# Tuning a nanobody against a phage tail protein

A tryptophan, following two prolines near the end of the chain, is the most distinctive residue of this site on a bacterial phage tail protein. The binder is a nanobody of 123 residues. Every structure and binding outcome here comes from computation, and none from an experiment.

Target: MTTYTTIQGDTWDMIAYKVFSDETLMIQIMNLNLDYIDVSIFSAGTVLQLPEVSEVEETASDLPPWKV

Starting nanobody: QVQLVESGGGLVQAGGSLRLSCAASGRTDTIIAIGWFRQAPGKERESVAAINWIIGRTHYADSVKGRFTISRDNSKNTVYLQMNSLKPEDTAVYYCAAADLGPSPDESKYDYWGQGTQVTVSS

Predicted complex (target, then binder):
Amino acid sequence: MTTYTTIQGDTWDMIAYKVFSDETLMIQIMNLNLDYIDVSIFSAGTVLQLPEVSEVEETASDLPPWKV
Amino acid sequence: QVQLVESGGGLVQAGGSLRLSCAASGRTDTIIAIGWFRQAPGKERESVAAINWIIGRTHYADSVKGRFTISRDNSKNTVYLQMNSLKPEDTAVYYCAAADLGPSPDESKYDYWGQGTQVTVSS
Repeated sequence: MTTYTTIQGDTWDMIAYKVFSDETLMIQIMNLNLDYIDVSIFSAGTVLQLPEVSEVEETASDLPPWKV
Repeated sequence: QVQLVESGGGLVQAGGSLRLSCAASGRTDTIIAIGWFRQAPGKERESVAAINWIIGRTHYADSVKGRFTISRDNSKNTVYLQMNSLKPEDTAVYYCAAADLGPSPDESKYDYWGQGTQVTVSS
């Protein structure tokens, strides 16, 4: 199980963007961490579960391209 | 807050191998990606490889694909660049860099940089 430990000032969309380059994954992260659903802005040190999104980048053209 | 120290550079004959290390210290909890860049004299610095520190996904420049491998060791604070089948064209100063965003070939995304380590490949 992959986890992310928050830093001060993290938000759900920021975490999704930082880790997966895709803010829309914030909903999937929130669904794995329902105990924290009322948090808008995180303190440092909250451990969140991350979704297993092994093939997300195969369809996402908005991820940063890696040049050939 | 984040300090990076490269090591492992040196002189090697063409066809040889080297392993570079990048040791991170300080606020390493903020790191999302580590990248290796290189700069030959008179050239622009270019991306070589990068790893997502959180999910483990790796990326490589086409010029090194199949020859170089980026990895993270069991300790969370060190990233390696294994360089095999080295060519004279690989001669450069190699830098590691850290970002609080996912891996990118764009050096402007990396906020912290090491001092660089020289790699020289002789023919």

Numbering runs sequentially along each chain, without an antibody scheme. Mutations are always in the binder, and each variant is compared with its parent, the best design so far.

## 1. S104->I

Q: S104, in CDR3, grazes target W66. Is S104->I predicted to hurt binding?

A: Yes, it hurts, and the parent stays. The variant has no reliable pose, so the cause is uncertain; a branched, greasy side chain may fit poorly here.

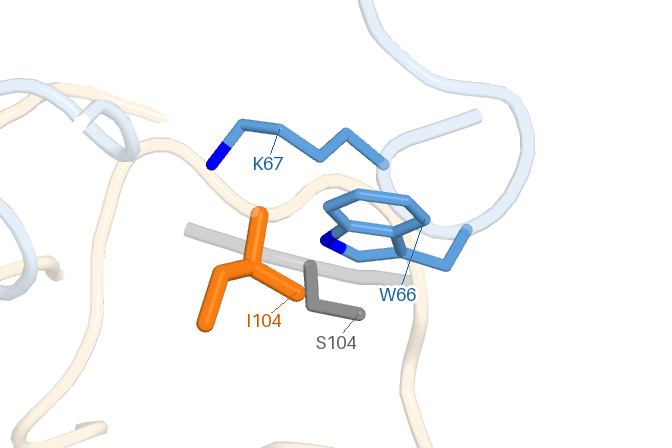
S104->I beside target W66 and K67, with the old side chain gray, the new one orange and target residues blue. Each close-up shows one of several predicted models, with close polar atoms joined by dashes; the text goes by what most predictions agree on, which may be fewer bonds.

## 2. L101->F

Q: L101, in CDR3, packs against target Y17. Does L101->F make the binder less effective?

A: No, predicted binding is about equal, and the mutation is not kept. The phenylalanine rests on target K18 instead, perhaps trading one modest contact for another.

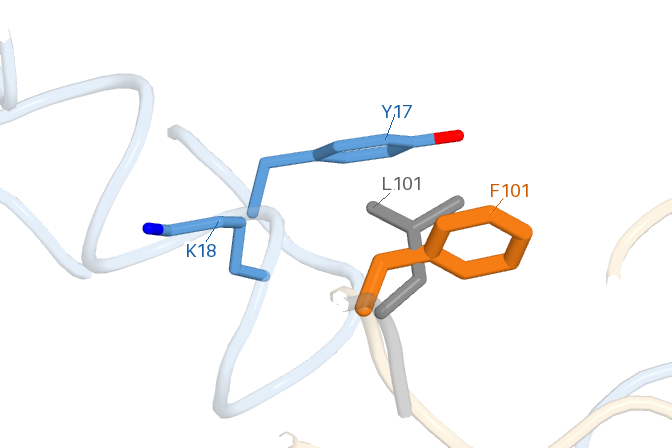
L101->F with target Y17 and K18.

## 3. T30->S

Q: T30, in CDR1, leans on target I7. Which way does predicted binding move with T30->S?

A: It stays essentially flat, so T30 remains. Serine lacks threonine's methyl group and makes no steady contact, which suggests that touching I7 from here matters little.

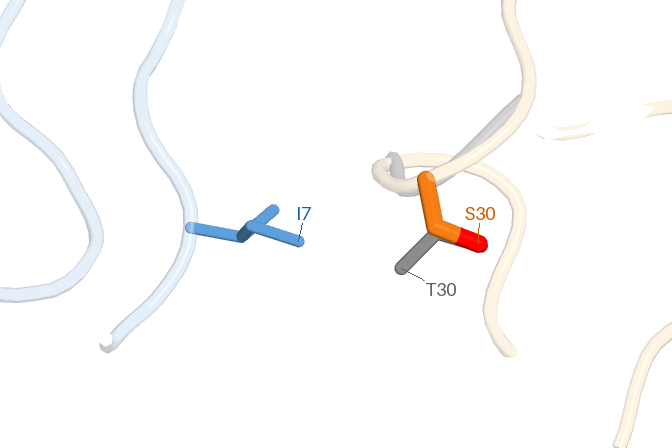
T30->S with target I7.

## 4. W53->T, R57->S, D111->P

Q: Binder W53 and R57 in CDR2 and D111 in CDR3 have no steady hold on the target. How do W53->T, R57->S and D111->P alter recognition?

A: Predicted recognition improves, and this becomes the parent. The new residues make no steady target contact either, so contacts do not explain the gain, and no single mutation can be credited.

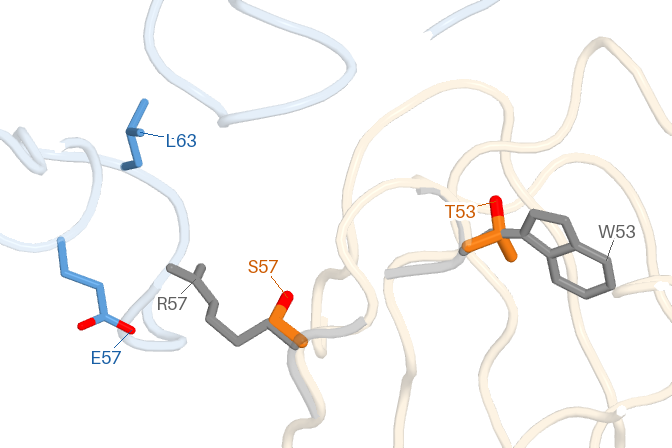
R57->S and W53->T with target E57 and L63.

## 5. D29->S, D100->S

Q: D29 in CDR1 brushes target I7, and D100 in CDR3 brushes target K18. True or false: D29->S with D100->S strengthens predicted binding.

A: False; it gets far weaker, and both aspartates stay. No dependable pose emerges. The lost charges may support the loops or attract K18, but their effects cannot be separated.

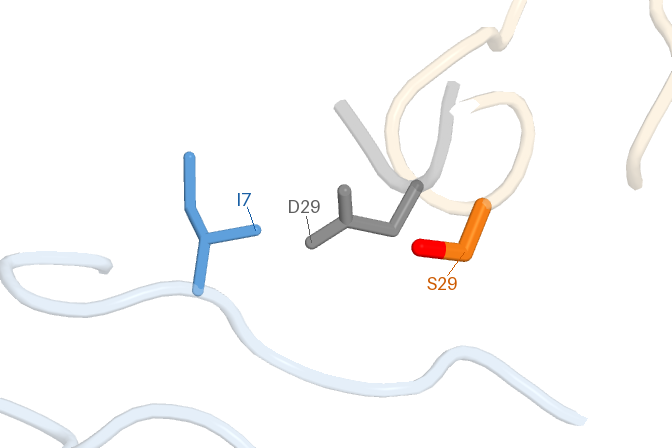
D29->S with target I7.

## 6. P103->G

Q: P103, in CDR3, only skims target P64 in this parent. Is the P103->G variant a weaker or stronger partner?

A: Stronger, the prediction says, and it becomes the parent. G103 forms a backbone-to-backbone hydrogen bond with target V68, the chain's last residue. Glycine has the amide hydrogen that proline lacks and no side chain, which probably lets the two backbones meet.

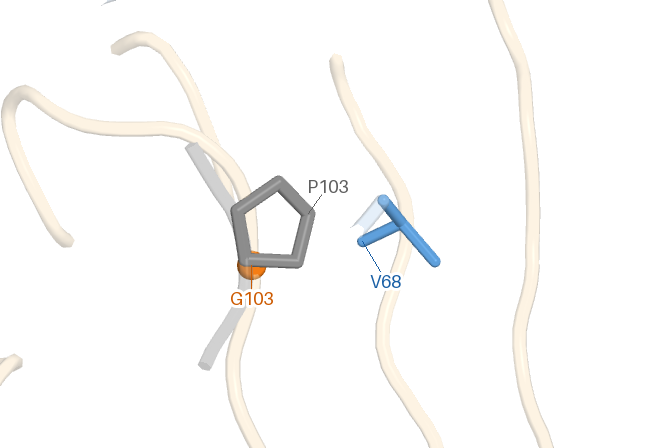
P103->G with target V68.

## 7. S57->K, G102->A

Q: Binder S57 now hydrogen-bonds to the backbone of target V68, while G102 in CDR3 bonds backbone to backbone with target K18. Do S57->K and G102->A hurt predicted binding?

A: No, they help, and both are carried forward. Binder K57 forms a salt bridge with target E57, hydrogen-bonds to the target's K67 backbone and packs against its V68. A102 keeps the K18 bond, while L101 stops packing on target Y17. Lysine's reach and charge plausibly help, but alanine may also steady the loop.

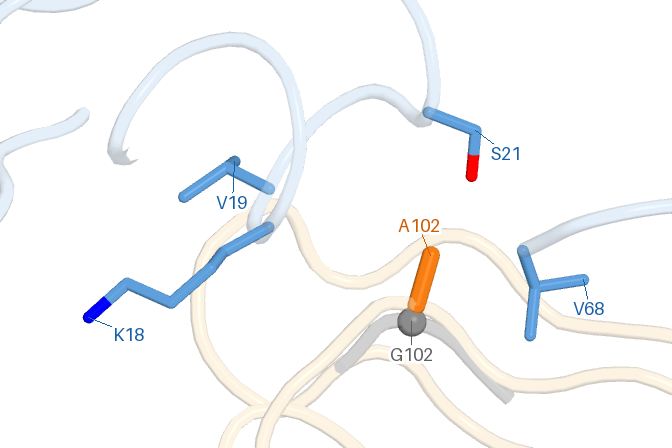
G102->A with target K18, V19, S21 and V68.

## 8. I51->P

Q: I51, in CDR2, makes only glancing contact with target V68. Does I51->P make the binder less effective?

A: Yes, far less by prediction, so I51 stays. The variant finds no convincing pose. Proline may distort the strand leading into CDR2 and displace neighbouring N52.

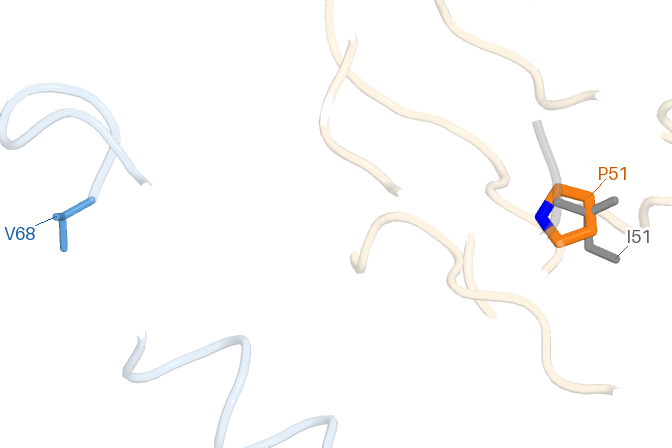
I51->P with target V68.

## 9. A102->G, G103->I

Q: The backbones of A102 and G103 bond to those of target K18 and V68, respectively. Which way does predicted binding move with A102->G and G103->I?

A: Steeply downward; the parent stands. The K18 bond survives, I103 packs on target W66 and L101 regains target Y17. However, position 103 and binder N52 both lose their hold on V68, and binder A50 leaves W66. Isoleucine's bulk is the likelier cause, since earlier parents tolerate G102.

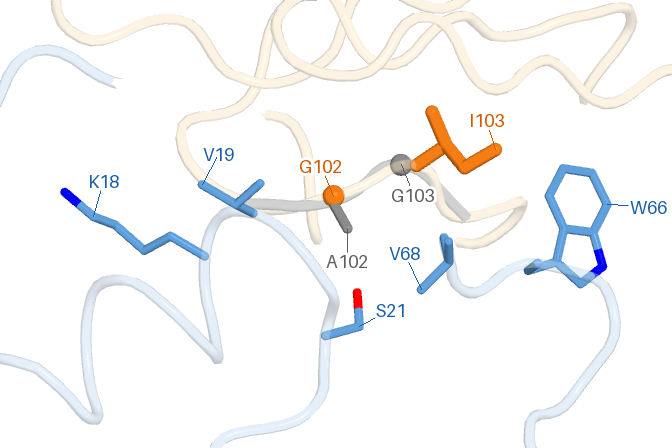
A102->G and G103->I with target K18, V19, S21, W66 and V68.

## 10. N52->E

Q: N52, in CDR2, hydrogen-bonds to the backbones of target V19 and V68 and packs against V68. How does N52->E alter recognition?

A: Predicted recognition worsens sharply, and N52 is retained. There is no trustworthy pose. Asparagine's short amide both donates and accepts hydrogen bonds; the longer, charged glutamate only accepts, so it probably cannot bridge the two target segments.

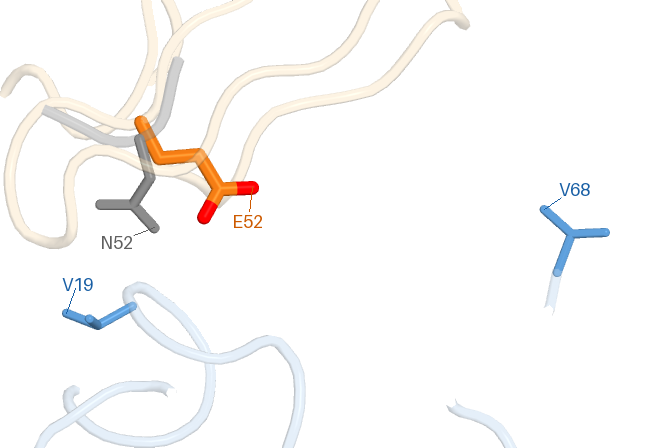
N52->E with target V19 and V68.

## 11. N52->I, G103->E

Q: N52 links target V19 and V68, and G103 also bonds to V68. True or false: N52->I with G103->E strengthens predicted binding.

A: False; it falls greatly, and neither is kept. No pose is reliable. Isoleucine's side chain cannot hydrogen-bond, and glutamate adds bulk and charge near V68, so either could be responsible.

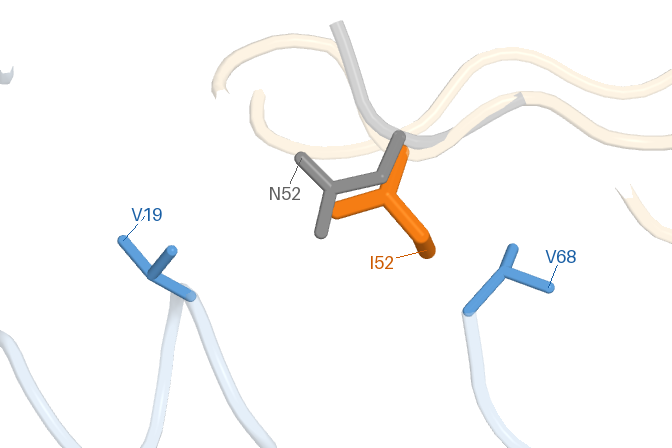
N52->I with target V19 and V68, the variant laid onto the earlier design's pose.

## 12. I32->V, L101->E

Q: I32, in CDR1, packs against target K18 and V19, while L101 lightly touches target Y17 and K18. Do I32->V and L101->E make a weaker or stronger partner?

A: Weaker, as modelled, so the parent is unchanged. The shorter V32 keeps K18 but loses V19. E101 rests on K18 without forming a salt bridge. Reduced hydrophobic contact may explain the drop, though neither mutation is tested alone.

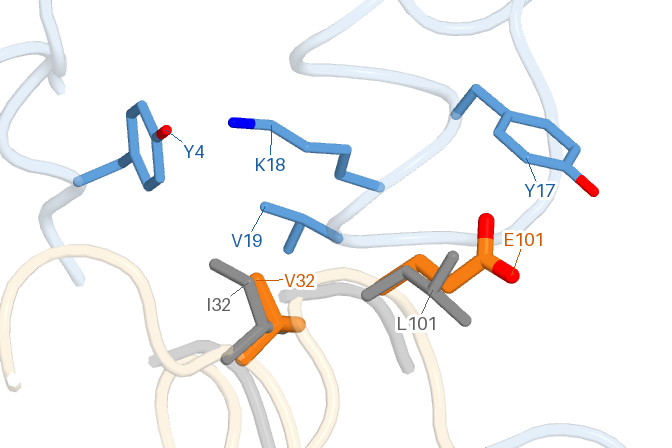
I32->V and L101->E with target Y4, Y17, K18 and V19.

## 13. A50->L, L101->F, S104->E

Q: Binder A50 in CDR2 packs on target W66, L101 grazes target Y17 and K18, and S104 lies against target K67. Do A50->L, L101->F and S104->E hurt predicted binding?

A: Yes, and all are dropped. F101 packs on Y17 and K18, and E104 gains W66 packing and a salt bridge with K67. Yet L50 only brushes target W66 and V68, and binder H59 loses its hydrogen bond to W66. Since L101->F alone is neutral in variant 2, crowding of W66 from position 50 or 104 is a reasonable guess.

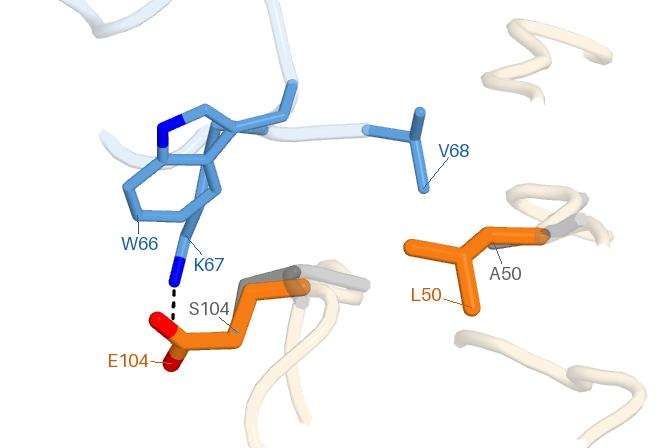
S104->E and A50->L with target W66, K67 and V68.

## 14. N52->Y, G103->Y

Q: N52 and G103 both hydrogen-bond to target V68, and N52 also to target V19. Do N52->Y and G103->Y make the binder less effective?

A: Yes, predicted binding is much poorer, and the parent stays. No credible pose is found. Two aromatic rings probably need more room than this close backbone approach allows.

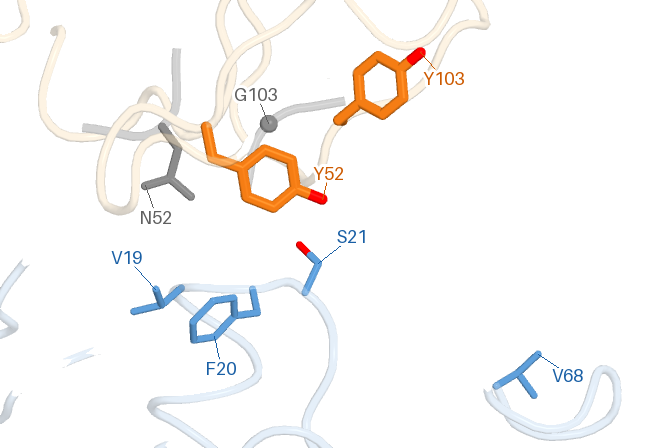
N52->Y and G103->Y with target V19, F20, S21 and V68.

## 15. G103->V

Q: G103 pairs its backbone with that of target V68. Which way does predicted binding move with G103->V?

A: Far downward, so glycine stays. V103 has no steady target contact. Binder N52 loses its V68 hydrogen bond, A50 its packing on target W66 and I32 its packing on target V19, although L101 regains target Y17. As in variant 9, a branched side chain seems to dislodge the target's tail.

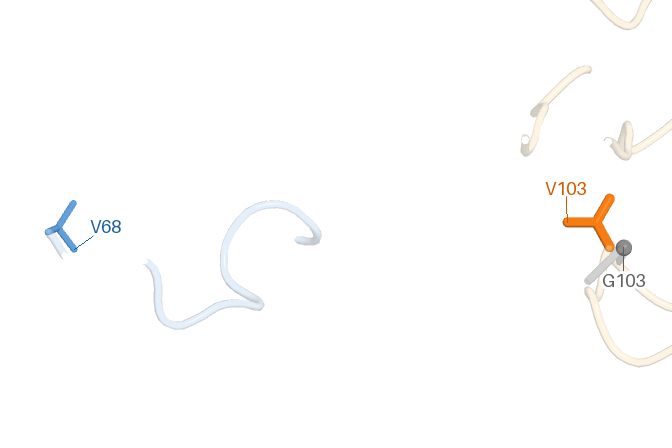
G103->V with target V68.

## 16. N52->Y

Q: N52 bridges the backbones of target V19 and V68. How does N52->Y alone alter recognition?

A: Predicted recognition deteriorates badly, and the mutation is discarded. The pose cannot be placed with confidence, even with G103 intact. As with glutamate, the likely problem is losing a compact amide that reaches both backbones.

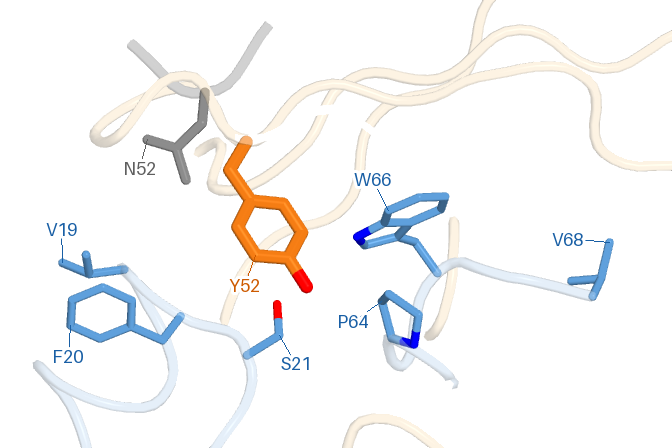
N52->Y with target V19, F20, S21, P64, W66 and V68.

## The resulting design

Variant 7 is the best overall, with a confidently modelled interface and far better predicted binding than the start. Its net mutations are W53->T, R57->K, G102->A, P103->G and D111->P.

Final nanobody: QVQLVESGGGLVQAGGSLRLSCAASGRTDTIIAIGWFRQAPGKERESVAAINTIIGKTHYADSVKGRFTISRDNSKNTVYLQMNSLKPEDTAVYYCAAADLAGSPDESKYPYWGQGTQVTVSS

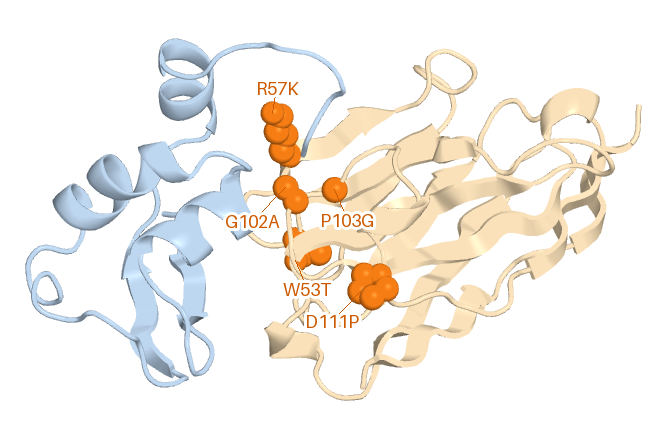
The whole final complex, with the target pale blue, the binder pale orange and side chains that differ from the start as orange spheres.

## What this target wants

The predictions favor a binder that grips both the target's K18–F20 helical stretch and its P65–V68 tail. Backbone hydrogen bonds are central: binder asparagine 52 bridges V19 and V68, glycine 103 pairs with V68, and a small residue at 102 pairs with K18.

Around these, the favored design uses hydrophobic side chains: I32 on target K18 and V19, I54 on Y4 and V19, and I55 on F20 and V53. Binder A50, H59 and P105 surround target W66, small S104 meets target K67, and a long, positive lysine at 57 reaches target E57. The roles of I54, I55, H59 and P105 rest on modelled contacts alone.

The predictions disfavor replacing N52, adding bulk at 103, proline at 51, isoleucine at 104 and removing the aspartates at 29 and 100 together. Serine at 30 and phenylalanine at 101 make little difference alone. New packing or a new salt bridge does not rescue predicted binding in variants that loosen the existing hold on W66 or V68.